# Mutating a nanobody against a DUF1326 protein

The starting design is a 113-residue nanobody that sits against a largely helical patch of a DUF1326 domain-containing protein from a Kordiimonadaceae bacterium. All structures and binding outcomes here are computed, not measured.

Starting nanobody: QVQLQESGGGLVQAGGSLRLSCAASGNISPKRLRGWYRQAPGKEREFVAAIYLLDNTVYADSVKGRFTISRDNAKNTVYLQMNSLKPEDTAVYYCASGWNDYWGQGTQVTVSS

Target: MAECCSCEIPCPCNFGLGTNMQCDGNRLIEIYQGSIGEHDLAGIRFVVTFEMGVWSRIYVDENMSESQKDAFDAIFPIGFAGFASQARSIDTVAISVDRQDDLIIKFSTPVSTVEMSPVQGRDGGLITVDGLPYNAFYNYVQYQAVVHTHDGPEHNWSHKGTNGFTSRMIAKG

Numbering is sequential along each chain, without an antibody scheme. In CDR1, R32 forms salt bridges with the target's E66 and D70. CDR2 lays Y52, L53, L54, N56 and V58 mainly along the target's stretch from D70 to S85. In CDR3, W99 rests on the target's V60, K69, F72, I90 and T92, while N100 hydrogen-bonds to the backbone of I90. Framework residues Y37, E44 and F47 meet the target's R88, E154 and S85, respectively.

Each design mutates the parent sequence, meaning the best nanobody so far.

## 1. Y52Q

Y52 lies against the target's D73, F76 and P77. Does binding drop with Y52Q?

Prediction: Yes, sharply, and no reliable pose emerges. Glutamine probably cannot replace the broad ring face that suits phenylalanine and proline neighbours.

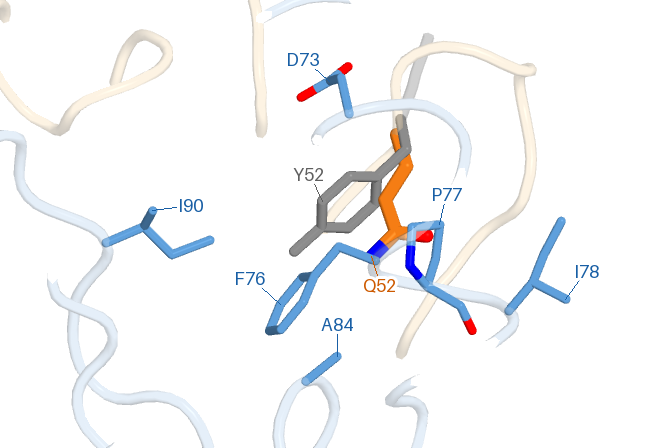
Y52Q overlaid on the parent's pose, with the old side chain gray, the new one orange and target residues, including D73, F76 and P77, blue. Dashes in these pictures mark polar contacts in a single prediction; the discussion ignores those that don't recur across predictions.

## 2. N56T

N56 touches the target's P77 and I78. Relative to the parent sequence, would N56T raise or lower binding?

Prediction: Raise it, most likely, and N56T is carried forward. Threonine keeps the P77 contact, and its compact, less polar side chain may suit this hydrophobic spot.

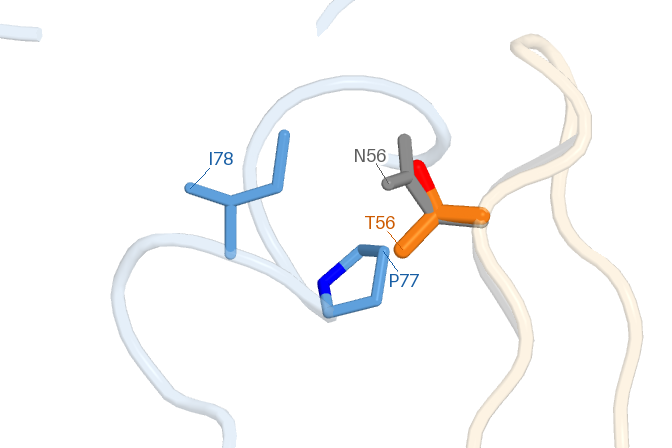
N56T beside the target's P77 and I78.

## 3. Y52T

What is the impact of Y52T, which puts a short, branched residue where tyrosine meets the target's D73, F76 and P77?

Prediction: Binding strength decreases greatly. The nanobody cannot be placed with confidence, perhaps because threonine covers too little of this surface.

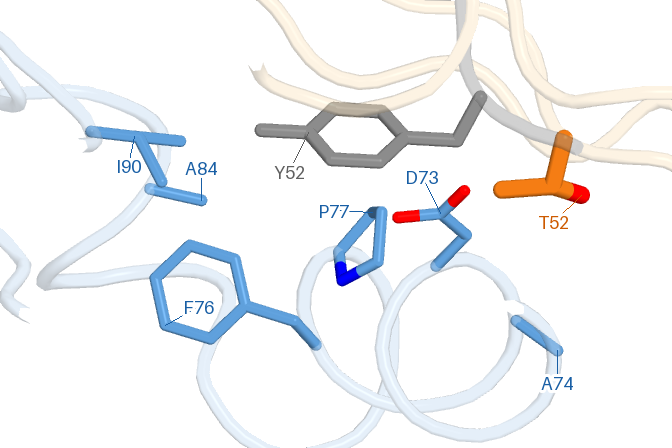
Y52T with target residues including D73, F76 and P77.

## 4. V58S

V58 nestles against the target's P77, A84 and S85. Does binding drop with V58S?

Prediction: Yes, it drops. Serine hydrogen-bonds to the backbone of S85, but this apparently fails to repay the lost nonpolar packing with P77 and A84.

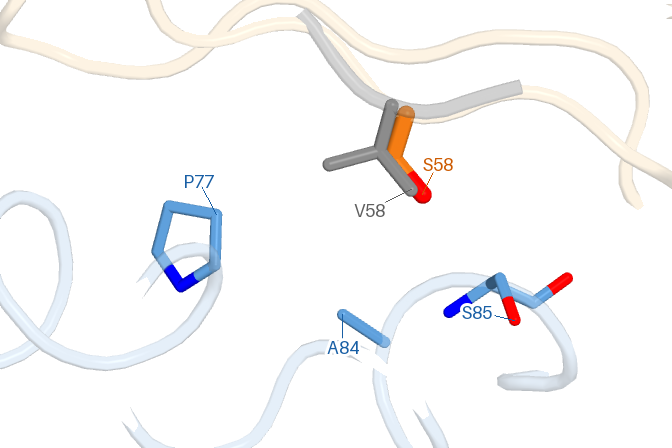
V58S beside the target's P77, A84 and S85.

## 5. D101N

D101, in CDR3, has no consistent contact with the target. Would D101N be expected to raise or lower binding?

Prediction: Neither; binding likely stays about the same, and the parent sequence is kept. Asparagine makes no lasting contact either, suggesting that this charge matters little.

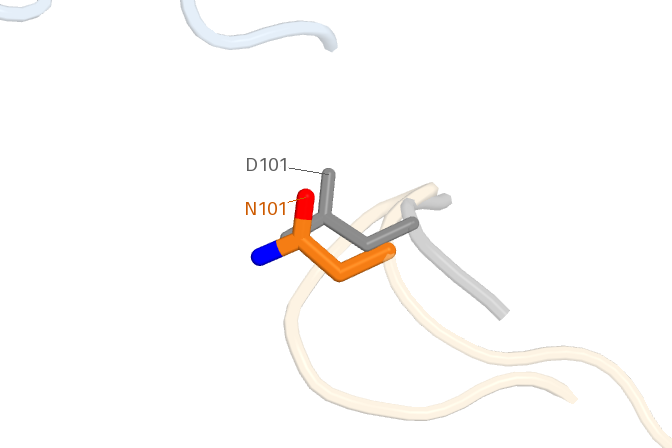
D101N, with no target residue near enough to draw.

## 6. L53Y

L53 leans on the target's D70 and D73, and its backbone hydrogen-bonds to D73. How does L53Y affect binding strength?

Prediction: It decreases steeply, leaving no dependable pose. A long, rigid ring may be too bulky this close to the target's helix.

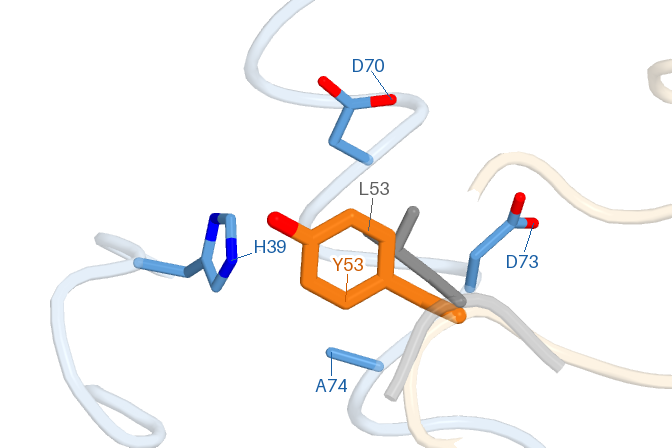
L53Y among the target's H39, D70, D73 and A74.

## 7. L53K

L53K puts a positive charge where leucine meets the target's acidic D70 and D73. Does binding drop?

Prediction: Yes, it drops, even though lysine touches the target's H39, D70 and D73 and forms a salt bridge with D70. The cost of pulling water away from these charges may outweigh the pairing.

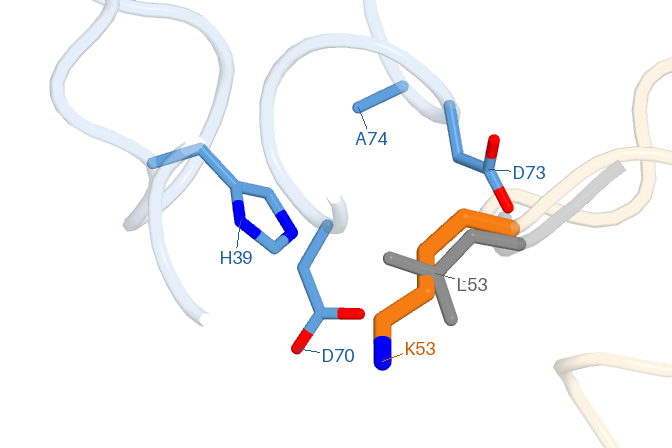
L53K among the target's H39, D70, D73 and A74.

## 8. Y59N

Y59, in CDR2, only grazes the target's S85. Relative to the parent sequence, would Y59N raise or lower binding?

Prediction: Neither, most likely, and the mutation is not kept. Asparagine brushes S85 just as lightly, so this ring seems to add little to the interface.

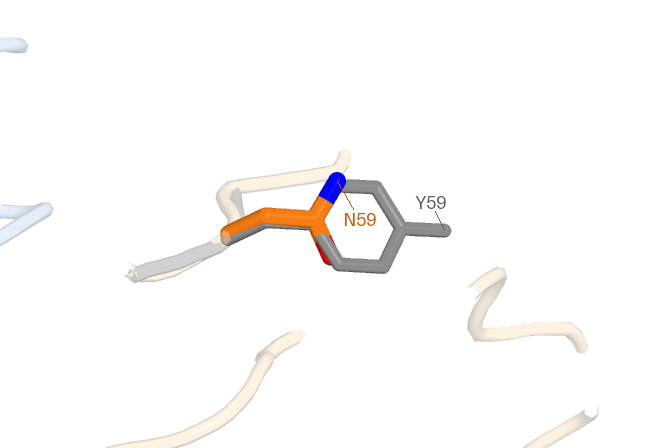
Y59N, with no target residue close enough to show.

## 9. Y52H

Y52H swaps the ring resting on the target's D73, F76 and P77 for a smaller one. What is its impact?

Prediction: Binding strength decreases greatly, and no convincing pose is found. Histidine is aromatic, but may be too small and polar for this patch.

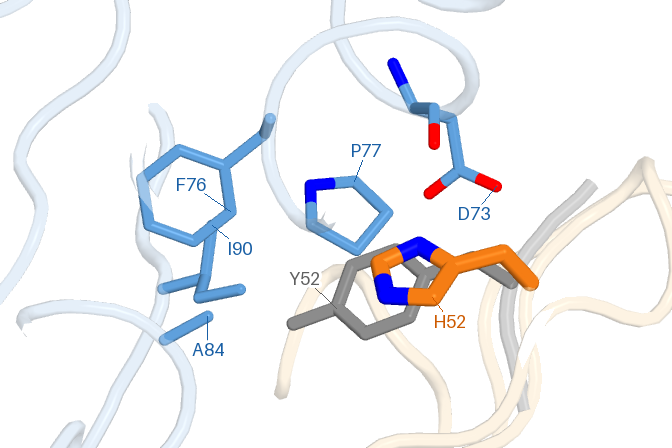
Y52H overlaid on the parent's pose near the target's D73, F76 and P77.

## 10. Y52K

Y52K brings a flexible, positive side chain to tyrosine's place beside the target's D73, F76 and P77. Does binding drop?

Prediction: Yes, severely, and the nanobody's placement becomes uncertain. Any attraction to D73 seems unable to replace flat ring packing.

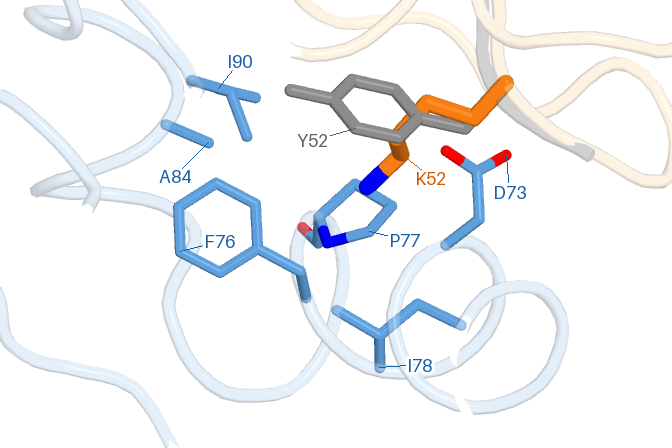
Y52K overlaid on the parent's pose near the target's D73, F76 and P77.

## 11. Y52F

Y52F removes the hydroxyl from the tyrosine contacting the target's D73, F76 and P77. Would it raise or lower binding?

Prediction: Lower it, most likely, though less than the other replacements here. Phenylalanine keeps the same neighbours, suggesting that the six-membered ring supports the pose. The hydroxyl appears to help too, but the contacts do not show how.

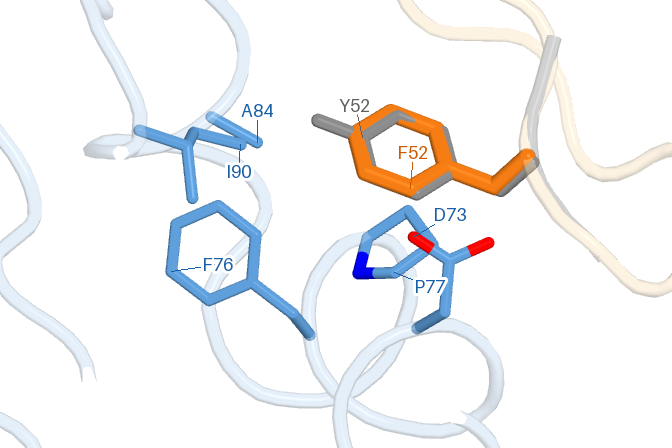
Y52F with target residues including D73, F76 and P77.

## 12. L33A

L33, in CDR1, makes no persistent contact with the target. What does L33A do to binding strength?

Prediction: Binding strength increases, and L33A joins N56T in the parent sequence. The backbone of A33 hydrogen-bonds to the target's D73, which the nanobody's W99 now touches too. A smaller side chain may let the loops settle closer to the helix.

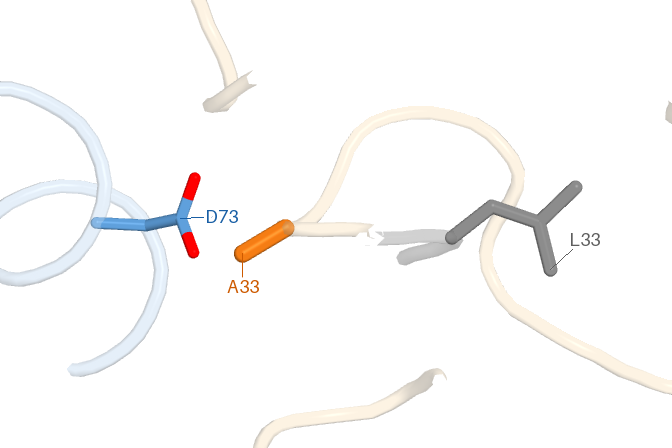
L33A near the target's D73, with the earlier nanobody overlaid on the new pose.

## 13. V58T

V58T keeps the branched shape that meets the target's P77, A84 and S85, but exchanges a methyl for a hydroxyl. Does binding drop?

Prediction: Yes, it drops. Threonine only skims P77 and A84, and the nanobody's N100 loses a contact with the target's S89. Valine's nonpolar character therefore seems to matter beyond its shape.

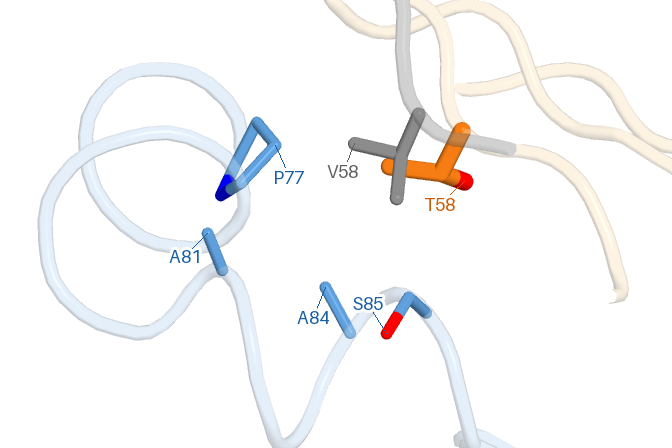
V58T beside the target's P77, A81, A84 and S85.

## 14. P30S

P30, in CDR1, has no stable contact with the target. Relative to the parent sequence, would P30S raise or lower binding?

Prediction: Raise it, most likely, and P30S is carried forward. Serine does not steadily engage the target either, so contacts leave the gain unexplained. Removing proline's backbone constraint might help the loop adjust.

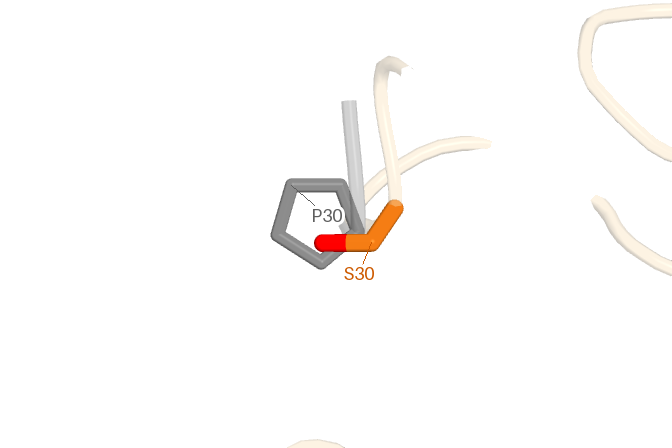
P30S, with no target residue near enough to draw.

## 15. V58N

What is the impact of V58N, which places an amide where valine touches the target's P77, A84 and S85?

Prediction: Binding strength decreases sharply. Of those contacts, only S85 remains. Polar like serine and threonine but longer, asparagine probably fits this small nonpolar site even less well.

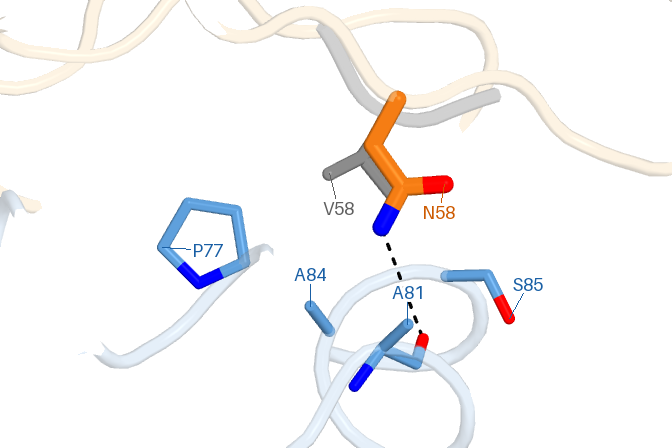
V58N beside the target's P77, A81, A84 and S85.

## 16. T56W

In the current parent sequence, T56 touches the target's P77 and I78. Does binding drop with T56W?

Prediction: Yes, it drops a long way, with no trustworthy pose. Although these neighbours are hydrophobic, there may be too little room for an indole ring.

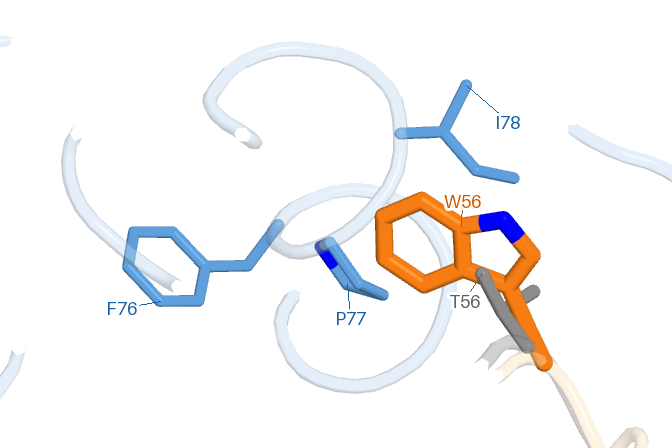
T56W overlaid on the parent's pose near the target's F76, P77 and I78.

## 17. W99H

W99 now contacts the target's V60, K69, F72, D73 and I90, with a hydrogen bond to D73. Would W99H raise or lower binding?

Prediction: Lower it greatly, most likely. Histidine keeps the hydrogen bond and touches V60, K69 and F72, but stops packing against D73 and I90. Elsewhere, the nanobody's R32 loses its packing against K69 and D73, and its L53 loses the backbone bond to D73. New contacts from L53 to the target's H39, and from the nanobody's N100 to I90, do not compensate. Tryptophan's large ring probably both fills this site and steadies the neighbouring loops.

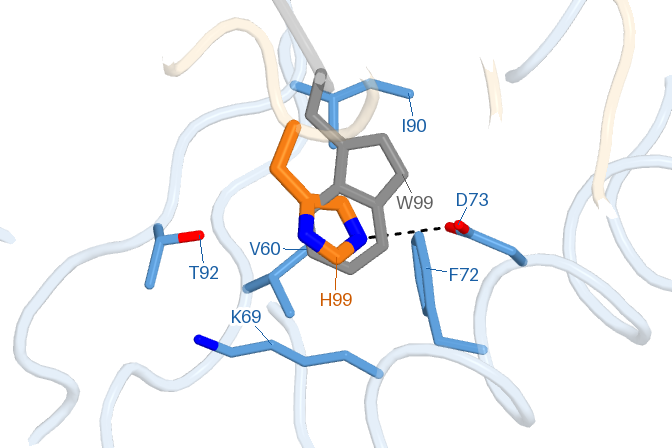
W99H among the target's V60, K69, F72, D73, I90 and T92.

## 18. N100R

N100 rests on the target's S89 and hydrogen-bonds to the backbone of its I90. How does N100R affect binding strength?

Prediction: It decreases greatly. Arginine loses both interactions and merely brushes I90, probably because it is too long to meet this strand as the short amide does.

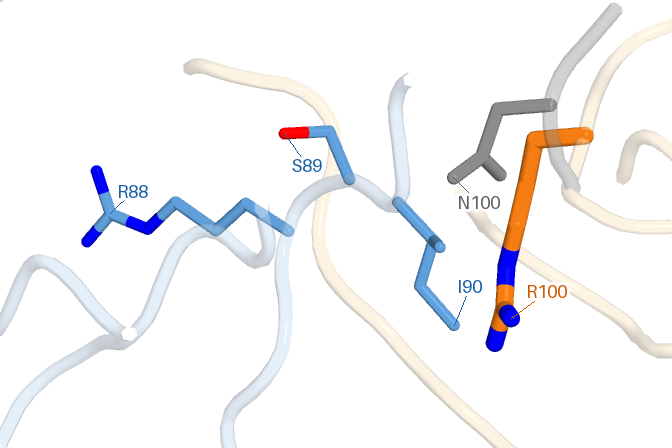
N100R beside the target's R88, S89 and I90.

## What does this target want from a binder?

The best design combines P30S, L33A and N56T. It is predicted to bind far better than the starting nanobody, with a confidently modelled interface.

Final nanobody: QVQLQESGGGLVQAGGSLRLSCAASGNISSKRARGWYRQAPGKEREFVAAIYLLDTTVYADSVKGRFTISRDNAKNTVYLQMNSLKPEDTAVYYCASGWNDYWGQGTQVTVSS

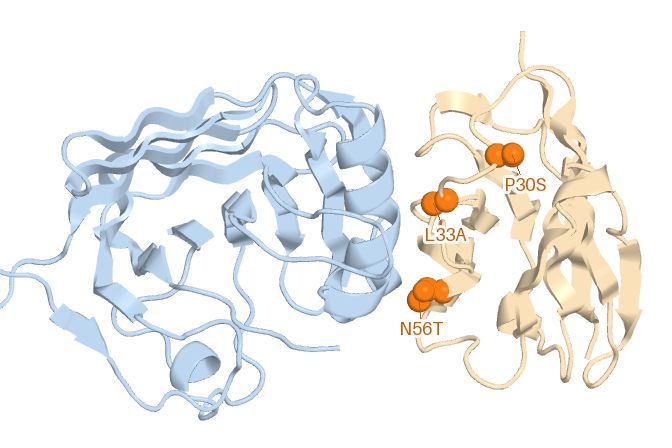
The final complex, with the target pale blue, the nanobody pale orange and side chains changed from the start as orange spheres.

The predictions favor two aromatic anchors on the binder: tyrosine at 52 against the target's D73, F76 and P77, and tryptophan at 99 between the target's helix and its strand residues V60 and I90. Around them, they favor leucine at 53, compact threonine at 56, nonpolar valine at 58 and a short amide at 100 that bonds to the target's backbone.

In CDR1, they favor serine at 30 and alanine at 33. The target's D73 is a polar hub in the final model, hydrogen-bonding with the binder's A33, L53 and W99. The binder's R32 pairs with the target's E66 and D70, though no mutation tests its importance.

The predictions argue against shrinking either anchor, placing bulky rings at 53 or 56, making 58 polar, or putting long positive side chains at 53 or 100. Positions 59 and 101 tolerate asparagine without benefit. At 53 and 58, a new salt bridge or hydrogen bond is not predicted to make up for losing a well-fitted nonpolar side chain.